Substitutions in a minibinder against a DinB-like protein

The starting design is a 91-residue helical minibinder against a DinB-like domain-containing protein from an Armatimonadota bacterium. All structures and outcomes here come from computational prediction, not measurement, and real binding may differ.

Target: MTTANLLDPRTALGHWATYMMGNYVSDIPAIPEDKWTSSMGGCTRPASEMTAEVVSILDWATTALSGQPRTGNERELIAEYAGRCSTKDAAAAEIQRAVSEFVDALARASDEKLTSTVTAPWGAEMPLIMAAHVVSSHLWYHDAQLNYIQCLLGDDKYHW

Starting binder: SEEEKEFKRREGEQLLEQASELKEQAKEDLEEGEGGDANEIFIKYENEALQLYVQLFIVFPDDKEEFRHYLEEINEFEDEVFNALNEVMNS

Here is the predicted structure of the unmutated complex.
Amino acid sequence: MTTANLLDPRTALGHWATYMMGNYVSDIPAIPEDKWTSSMGGCTRPASEMTAEVVSILDWATTALSGQPRTGNERELIAEYAGRCSTKDAAAAEIQRAVSEFVDALARASDEKLTSTVTAPWGAEMPLIMAAHVVSSHLWYHDAQLNYIQCLLGDDKYHW
Amino acid sequence: SEEEKEFKRREGEQLLEQASELKEQAKEDLEEGEGGDANEIFIKYENEALQLYVQLFIVFPDDKEEFRHYLEEINEFEDEVFNALNEVMNS
Repeated sequence: MTTANLLDPRTALGHWATYMMGNYVSDIPAIPEDKWTSSMGGCTRPASEMTAEVVSILDWATTALSGQPRTGNERELIAEYAGRCSTKDAAAAEIQRAVSEFVDALARASDEKLTSTVTAPWGAEMPLIMAAHVVSSHLWYHDAQLNYIQCLLGDDKYHW
Repeated sequence: SEEEKEFKRREGEQLLEQASELKEQAKEDLEEGEGGDANEIFIKYENEALQLYVQLFIVFPDDKEEFRHYLEEINEFEDEVFNALNEVMNS
């Protein structure tokens, strides 16, 4: 991460989200297509569903940052995003789109918007800038789970 | 109020102290780690440093000079960690 743009939290968080996106997208090809929608056992979710959640939460953050309220049934939204991410290529495109729109919305958000309190999809109330950081780091959380899936399939390499 | 400004200044100094401690711990971990550990160590500490940036913004939402003052010092600590990581990853 370069230092030139870290004096503005919008820029710092945008660079962070972009970096995490790069790692996430680099990990997708290492998972076989026939395992993309499969649970690895237990109560685990498939890589496709974890990716759908990441995309959905990024889009929520984008709407919060842009002042365009998102409406809809949570179950319907999850199903819609799962459909969008049902193949590796579509999922990679959705991650890249969602991060790009999130970074753009973040860059345009006013200080007043960023300090305003929101109710996040996970139920917590927090300043929007804090939610934006959580959303950016959520990519990292689930990317670690992609790496775990790769490991379960016999792949112990880092792909970023 | 002057009392409010003093409280926020103390919070800013506390965040700066946390950044300094974070930097020292990151350098120590990088010296002990190898290969793939360096990337994981970098990501962990960059995420924590961004948390400090966010907290600092919340403390000084209306006082950009104080925000910039502390952010610049935290940013210098971040540069030191980033440079240390580059040396490990490129050695």

The binder's second helix lies along a largely nonpolar face of the target. Binder Ile43, Asn47 and Leu50 cover target Trp16, with Asn47 also hydrogen bonding to target His133 and Ser137. Further along, binder Val54, Phe57 and Ile58 gather around target Ile129. The third helix reaches the target's N-terminal loop. Each trial modifies the best design so far, the incumbent.

Trial 1, Asn39Thr, is predicted to be helpful and is kept. Neither side chain at this second-helix position makes steady contact with the target, so the contacts do not explain the gain.

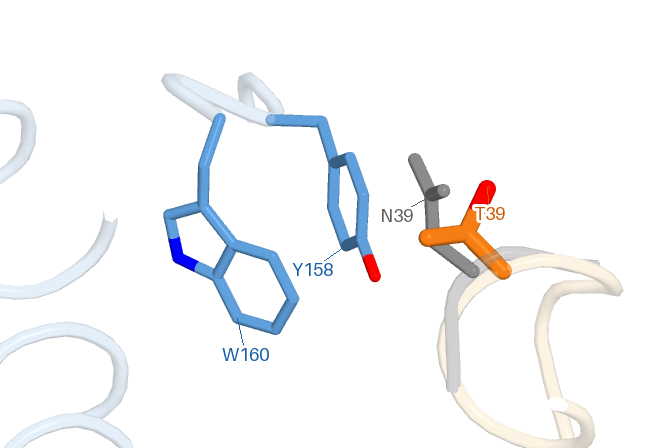
Asn39Thr with target Tyr158 and Trp160, the old side chain in gray, the new in orange and the target in blue. These views use one predicted model apiece and draw its polar contacts as dashes; some don't hold up in repeat predictions, and the text doesn't count them.

In trial 2, Asn47Met + Leu50Thr, predicted affinity is much lower. Methionine still rests on target Trp16 and Trp140 but gives up the hydrogen bonds to His133 and Ser137. The shorter threonine no longer reaches target Trp16. Either loss could be responsible.

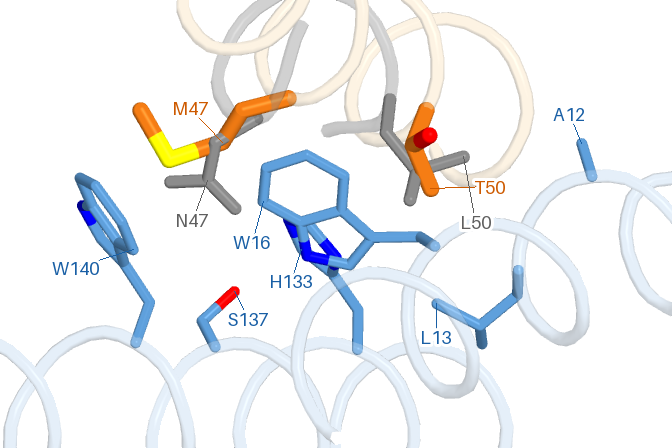
Asn47Met and Leu50Thr with target Leu13, Trp16, His133, Ser137 and Trp140.

Trial 3, Glu40Asp + Arg68Lys, is far inferior by the score. Both charges are preserved, yet position 40 now only grazes target Tyr158, and position 68, in the third helix, only grazes target Leu7. Binder Ile43 and Leu50 lose contact with target Tyr19 and Leu13 respectively, and binder Lys64 nears the like-charged target Arg10, suggesting a wider shift in fit.

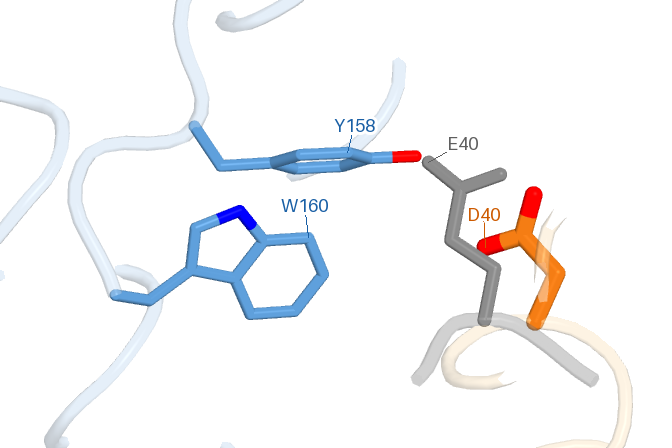
Glu40Asp with target Tyr158 and Trp160.

Trial 4, Asn47Trp + Gln51Met + Lys64Asn + Phe67Trp, is predicted to be very harmful. The new residues at 47 and 51 touch target His133 without hydrogen bonding to it, and the bond to target Ser137 also goes. In the third helix, position 64 loses its salt bridge to target Asp111 and position 67 leaves target Pro9. Binder Asp62 approaches the like-charged Asp111. The costs cannot be separated.

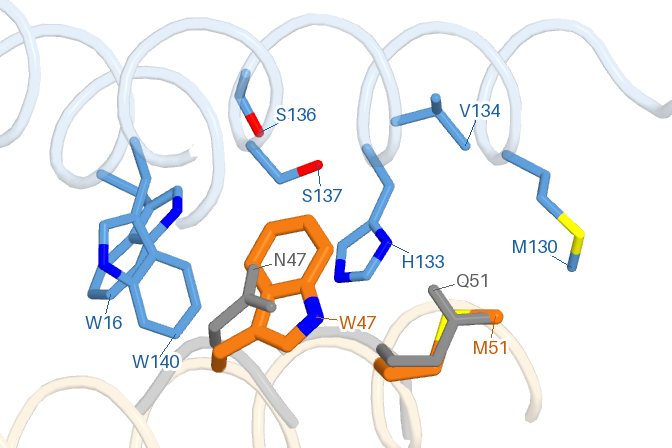
Asn47Trp and Gln51Met with target Trp16, His133, Ser137 and Trp140.

For trial 5, Ile43Asn + Glu46Thr + Phe57Tyr + Leu71Ala, predicted affinity is higher, and all four substitutions enter the incumbent. Tyr57 keeps the ring's contacts with target Pro9, Leu114, Thr115 and Ile129 while adding a hydrogen bond to Asp111. Asn43 gives up target Trp160 but hydrogen bonds to Tyr19, and Thr46 stays on target Trp16. Ala71 lets go of target Leu7, while binder Asn75 gains a bond to the backbone of target Thr3. The new hydrogen bonds plausibly help, though no single change can be credited.

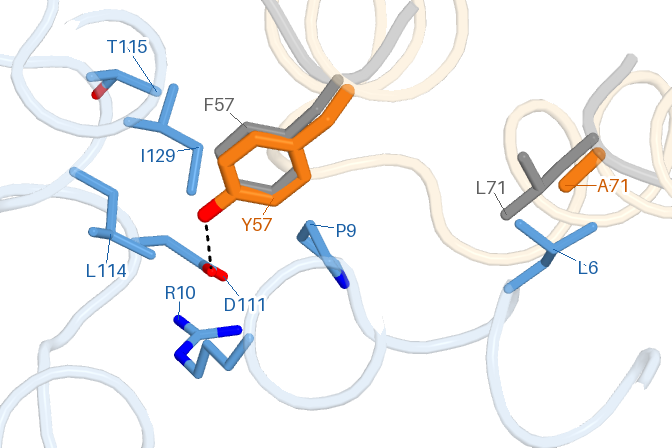
Phe57Tyr and Leu71Ala with target Leu6, Pro9, Asp111, Leu114 and Ile129.

Trial 6, Asn75Asp, is predicted to be harmless, with no gain, so Asn75 stays. This third-helix residue trades its hydrogen bonds to target Thr3 and its contact with Leu6 for contact with Leu7. Those bonds appear dispensable.

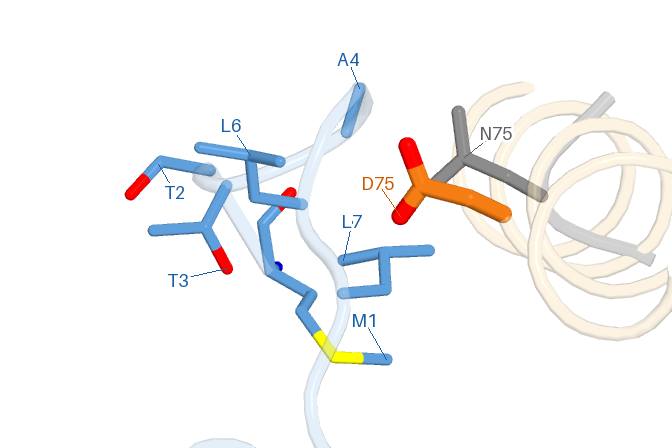
Asn75Asp with target Thr3, Leu6 and Leu7.

Trial 7, Asn47Leu + Leu50Val + Tyr57Arg + Arg68His, is far inferior by the score, and the binder cannot be placed reliably. New contacts are therefore unknown, but the substitutions remove the polar side chain facing target His133, shorten the one beside Leu13 and take away the ring against Pro9.

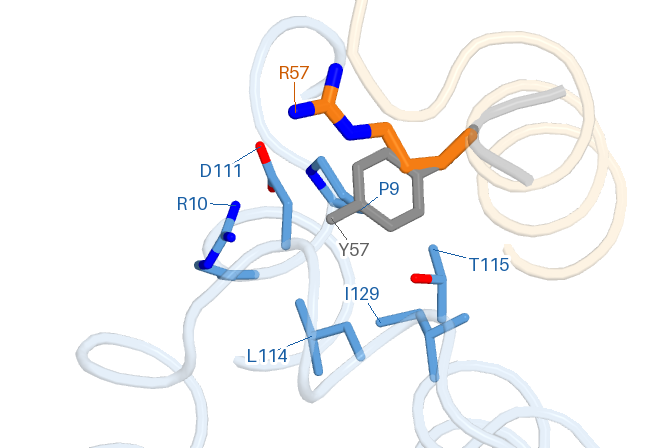
Tyr57Arg, overlaid on the earlier design's pose, with target Pro9, Asp111 and Ile129.

With trial 8, Arg68Lys, predicted affinity is about unchanged, and Arg68 is retained. Lysine loses the contact with target Leu7, and binder Asn75 its bond to the target Thr3 backbone, at no evident cost. This points to Glu40Asp or the combination as the problem in trial 3, although the incumbent has since changed.

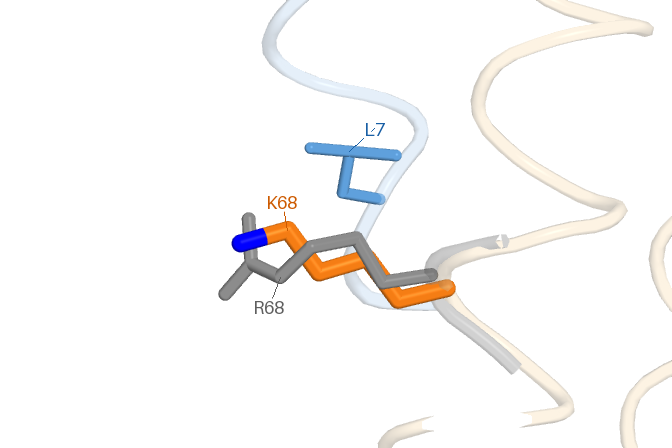
Arg68Lys with target Leu7.

Trial 9, Leu50Phe + Ala71Glu, is predicted to be very harmful and yields no dependable model of the complex. Leucine fits among target Ala12, Leu13, Trp16 and His133, where a rigid ring may lack room. The new charge at third-helix position 71 could also contribute.

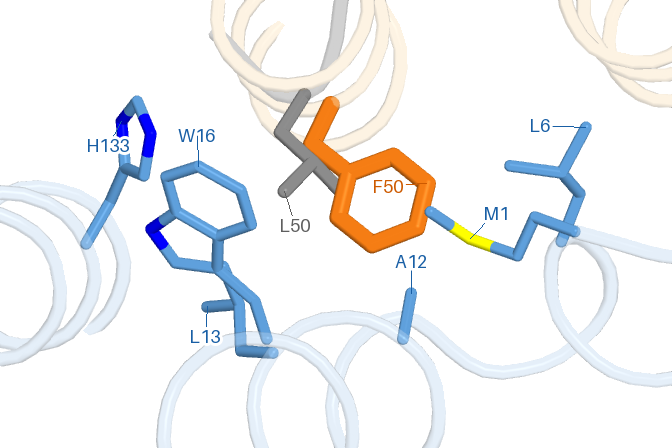
Leu50Phe, overlaid on the earlier design's pose, with target Ala12, Leu13, Trp16 and His133.

In trial 10, Asn75Ser + Glu78Ile, predicted affinity is lower. Serine swaps the hydrogen bonds to target Thr3 for one to the Leu6 backbone, and isoleucine sits against Leu6, which the glutamate hardly reached. These contacts offer no clear reason for the decline, since losing the Thr3 bonds was tolerated in trial 6.

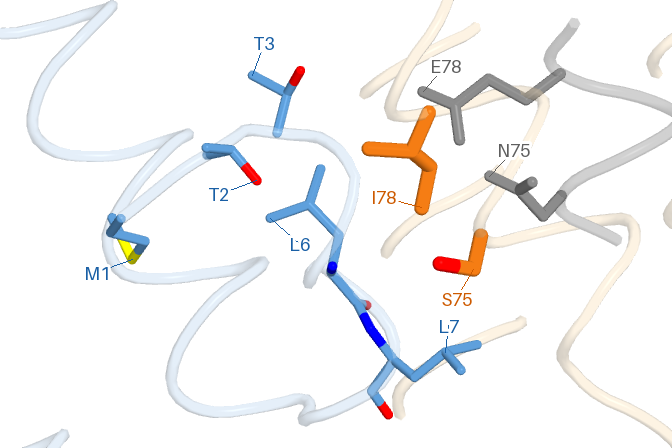
Asn75Ser and Glu78Ile with target Thr3, Leu6 and Leu7.

Trial 11, Tyr57Asn, is far inferior by the score, and where the binder sits becomes uncertain. Asparagine can hydrogen bond, but is probably too small and polar to replace a ring lying among target Pro9, Leu114 and Ile129. This lone substitution shows how much the prediction depends on position 57.

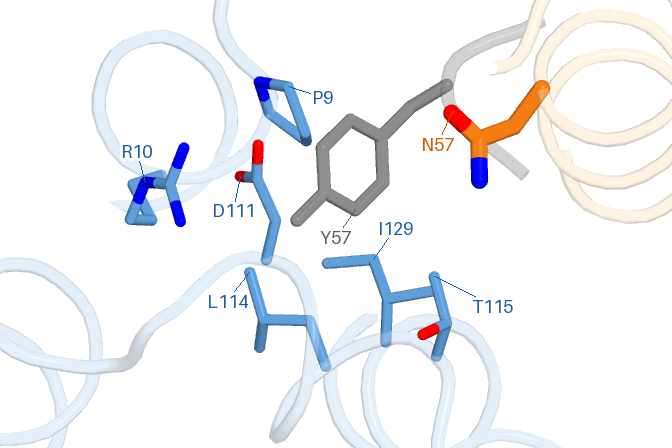
Tyr57Asn with target Pro9, Asp111, Leu114 and Ile129.

Trial 12, Leu50Glu, is predicted to be very harmful. Glutamate keeps contact with target Ala12 and Trp16 but loses Leu13 and His133. A new hydrogen bond from binder Asn47 to target Trp16 does not compensate. Placing a carboxylate in this mostly nonpolar site likely costs both packing and hydration.

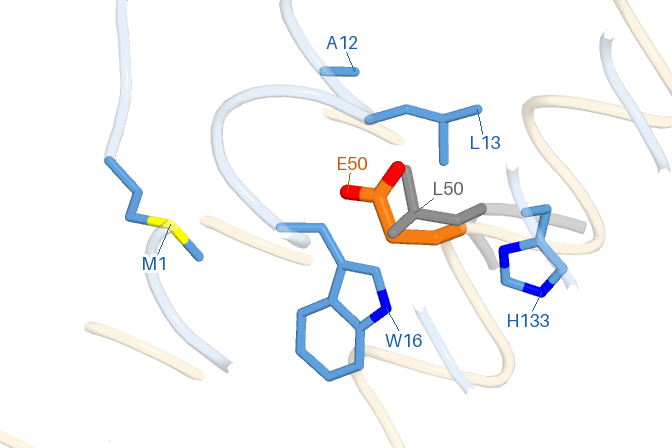
Leu50Glu with target Ala12, Leu13, Trp16 and His133.

For trial 13, Tyr53Trp + Val54Trp, predicted affinity is much lower, with no reliable binding arrangement. In the incumbent, Tyr53 hydrogen bonds to the target backbone at Leu6, Leu7 and Asp8, while Val54 nestles against target Leu13, Ile129 and Met130. The tryptophans remove the hydroxyl and probably crowd the middle of the second helix's contact face.

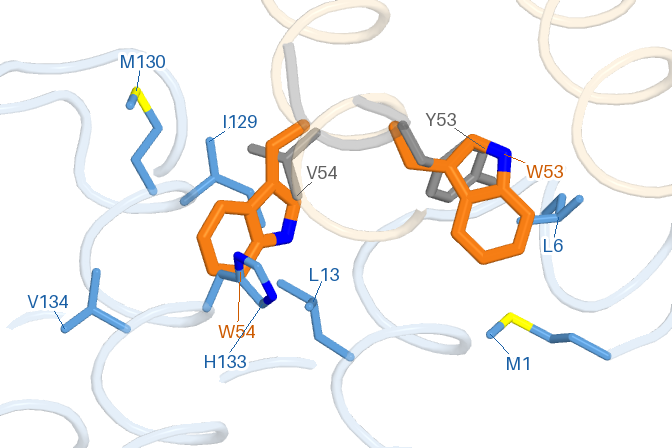
Tyr53Trp and Val54Trp, overlaid on the earlier design's pose, with target Leu6, Leu13, Ile129 and Met130.

Trial 14, Asn43Trp + Leu50Val + Tyr57Met + Asn75Gln, is far inferior by the score, and the complex is unresolved. It replaces the side chains that hydrogen bond to target Tyr19 and Asp111 and trims the leucine against Trp16. Positions 50 and 57 are plausible culprits, but neither is isolated here.

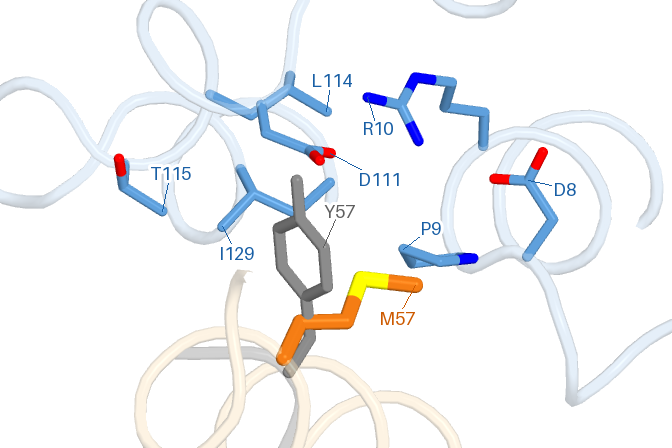
Tyr57Met, overlaid on the earlier design's pose, with target Pro9, Asp111, Leu114 and Ile129.

Trial 15, Thr39Leu + Glu40Ile + Lys44Ala + Tyr57Trp, is predicted to be very harmful, leaving the binder's placement in doubt. In this incumbent, Thr39 rests on target Trp160, and Glu40 and Lys44 just brush target Trp140. Making that end of the helix nonpolar may hurt, or Trp57 may be too bulky for the site beside target Asp111.

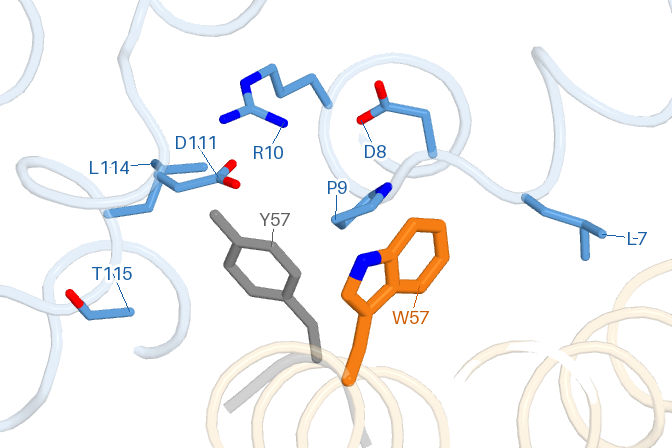
Tyr57Trp with target Pro9, Asp111, Leu114 and Thr115.

With trial 16, Phe67Ser, predicted affinity is much lower. The third-helix ring lies against target Leu7 and Pro9, whereas serine holds neither contact. Binder Asn75 also loses its bond to the target Thr3 backbone. The lost nonpolar packing is the likelier cause, and the ring may also brace the binder's own helices.

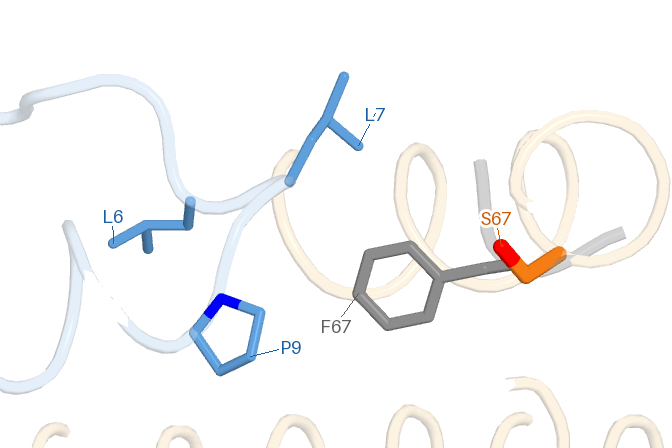
Phe67Ser with target Leu6, Leu7 and Pro9.

Trial 17, Asn47Asp + Pro61Val, is superior by the score, and both substitutions are kept. Aspartate preserves the contacts with target Trp16 and Trp140 and the hydrogen bonds to His133 and Ser137, which its charge may strengthen. In the loop after the second helix, valine settles against target Asp111 and Thr115, which proline scarcely touched. Binder Leu50 loses contact with target Ala12. Either substitution could account for the gain.

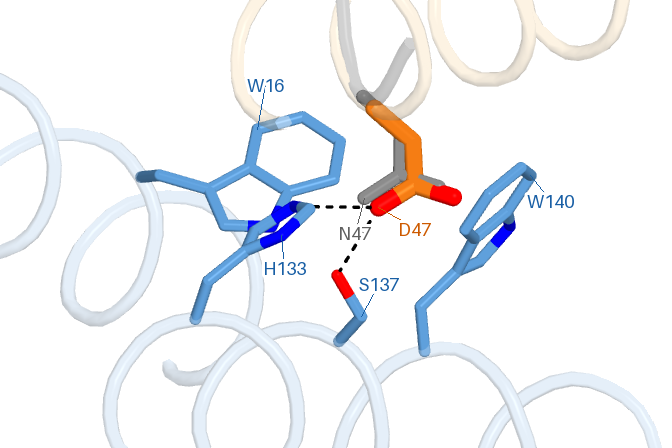
Asn47Asp with target Trp16, His133, Ser137 and Trp140.

The best design overall carries Asn39Thr + Ile43Asn + Glu46Thr + Asn47Asp + Phe57Tyr + Pro61Val + Leu71Ala. Its predicted affinity is much higher than that of the start, and its interface is modelled with confidence.

Final binder: SEEEKEFKRREGEQLLEQASELKEQAKEDLEEGEGGDATEIFNKYTDEALQLYVQLYIVFVDDKEEFRHYAEEINEFEDEVFNALNEVMNS

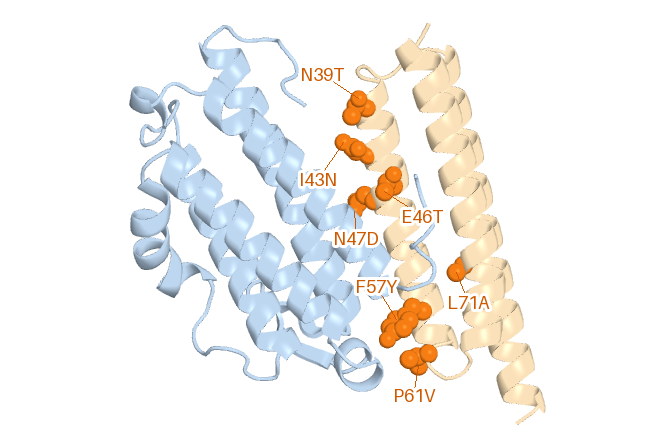
The final complex, with the target pale blue, the binder pale orange and side chains that differ from the start as orange spheres.

Against this target, the predictions favor a helix that combines closely fitted nonpolar side chains with well-placed hydrogen bonds. The clearest preferences are binder Leu50 against target Leu13, Trp16 and His133, a six-membered aromatic ring at 57 against target Pro9 and Ile129, and Phe67 from the third helix against Pro9. Tyrosine at 57 can also bond to target Asp111.

Combined substitutions give weaker support for a short polar Asp or Asn at 47 facing target His133 and Ser137, Tyr53 against the target's N-terminal backbone, and a compact Val54. The best design also has Asn43 at target Tyr19, and Val61 and Lys64 at target Asp111. Positions 68 and 75 tolerate conservative changes.

The predictions argue against a negative charge at 50 and small polar residues at 57 or 67. More tentatively, they disfavor resizing Leu50, putting nonpolar residues at 47, or adding tryptophan along the contact face, since every variant that does so fares much worse.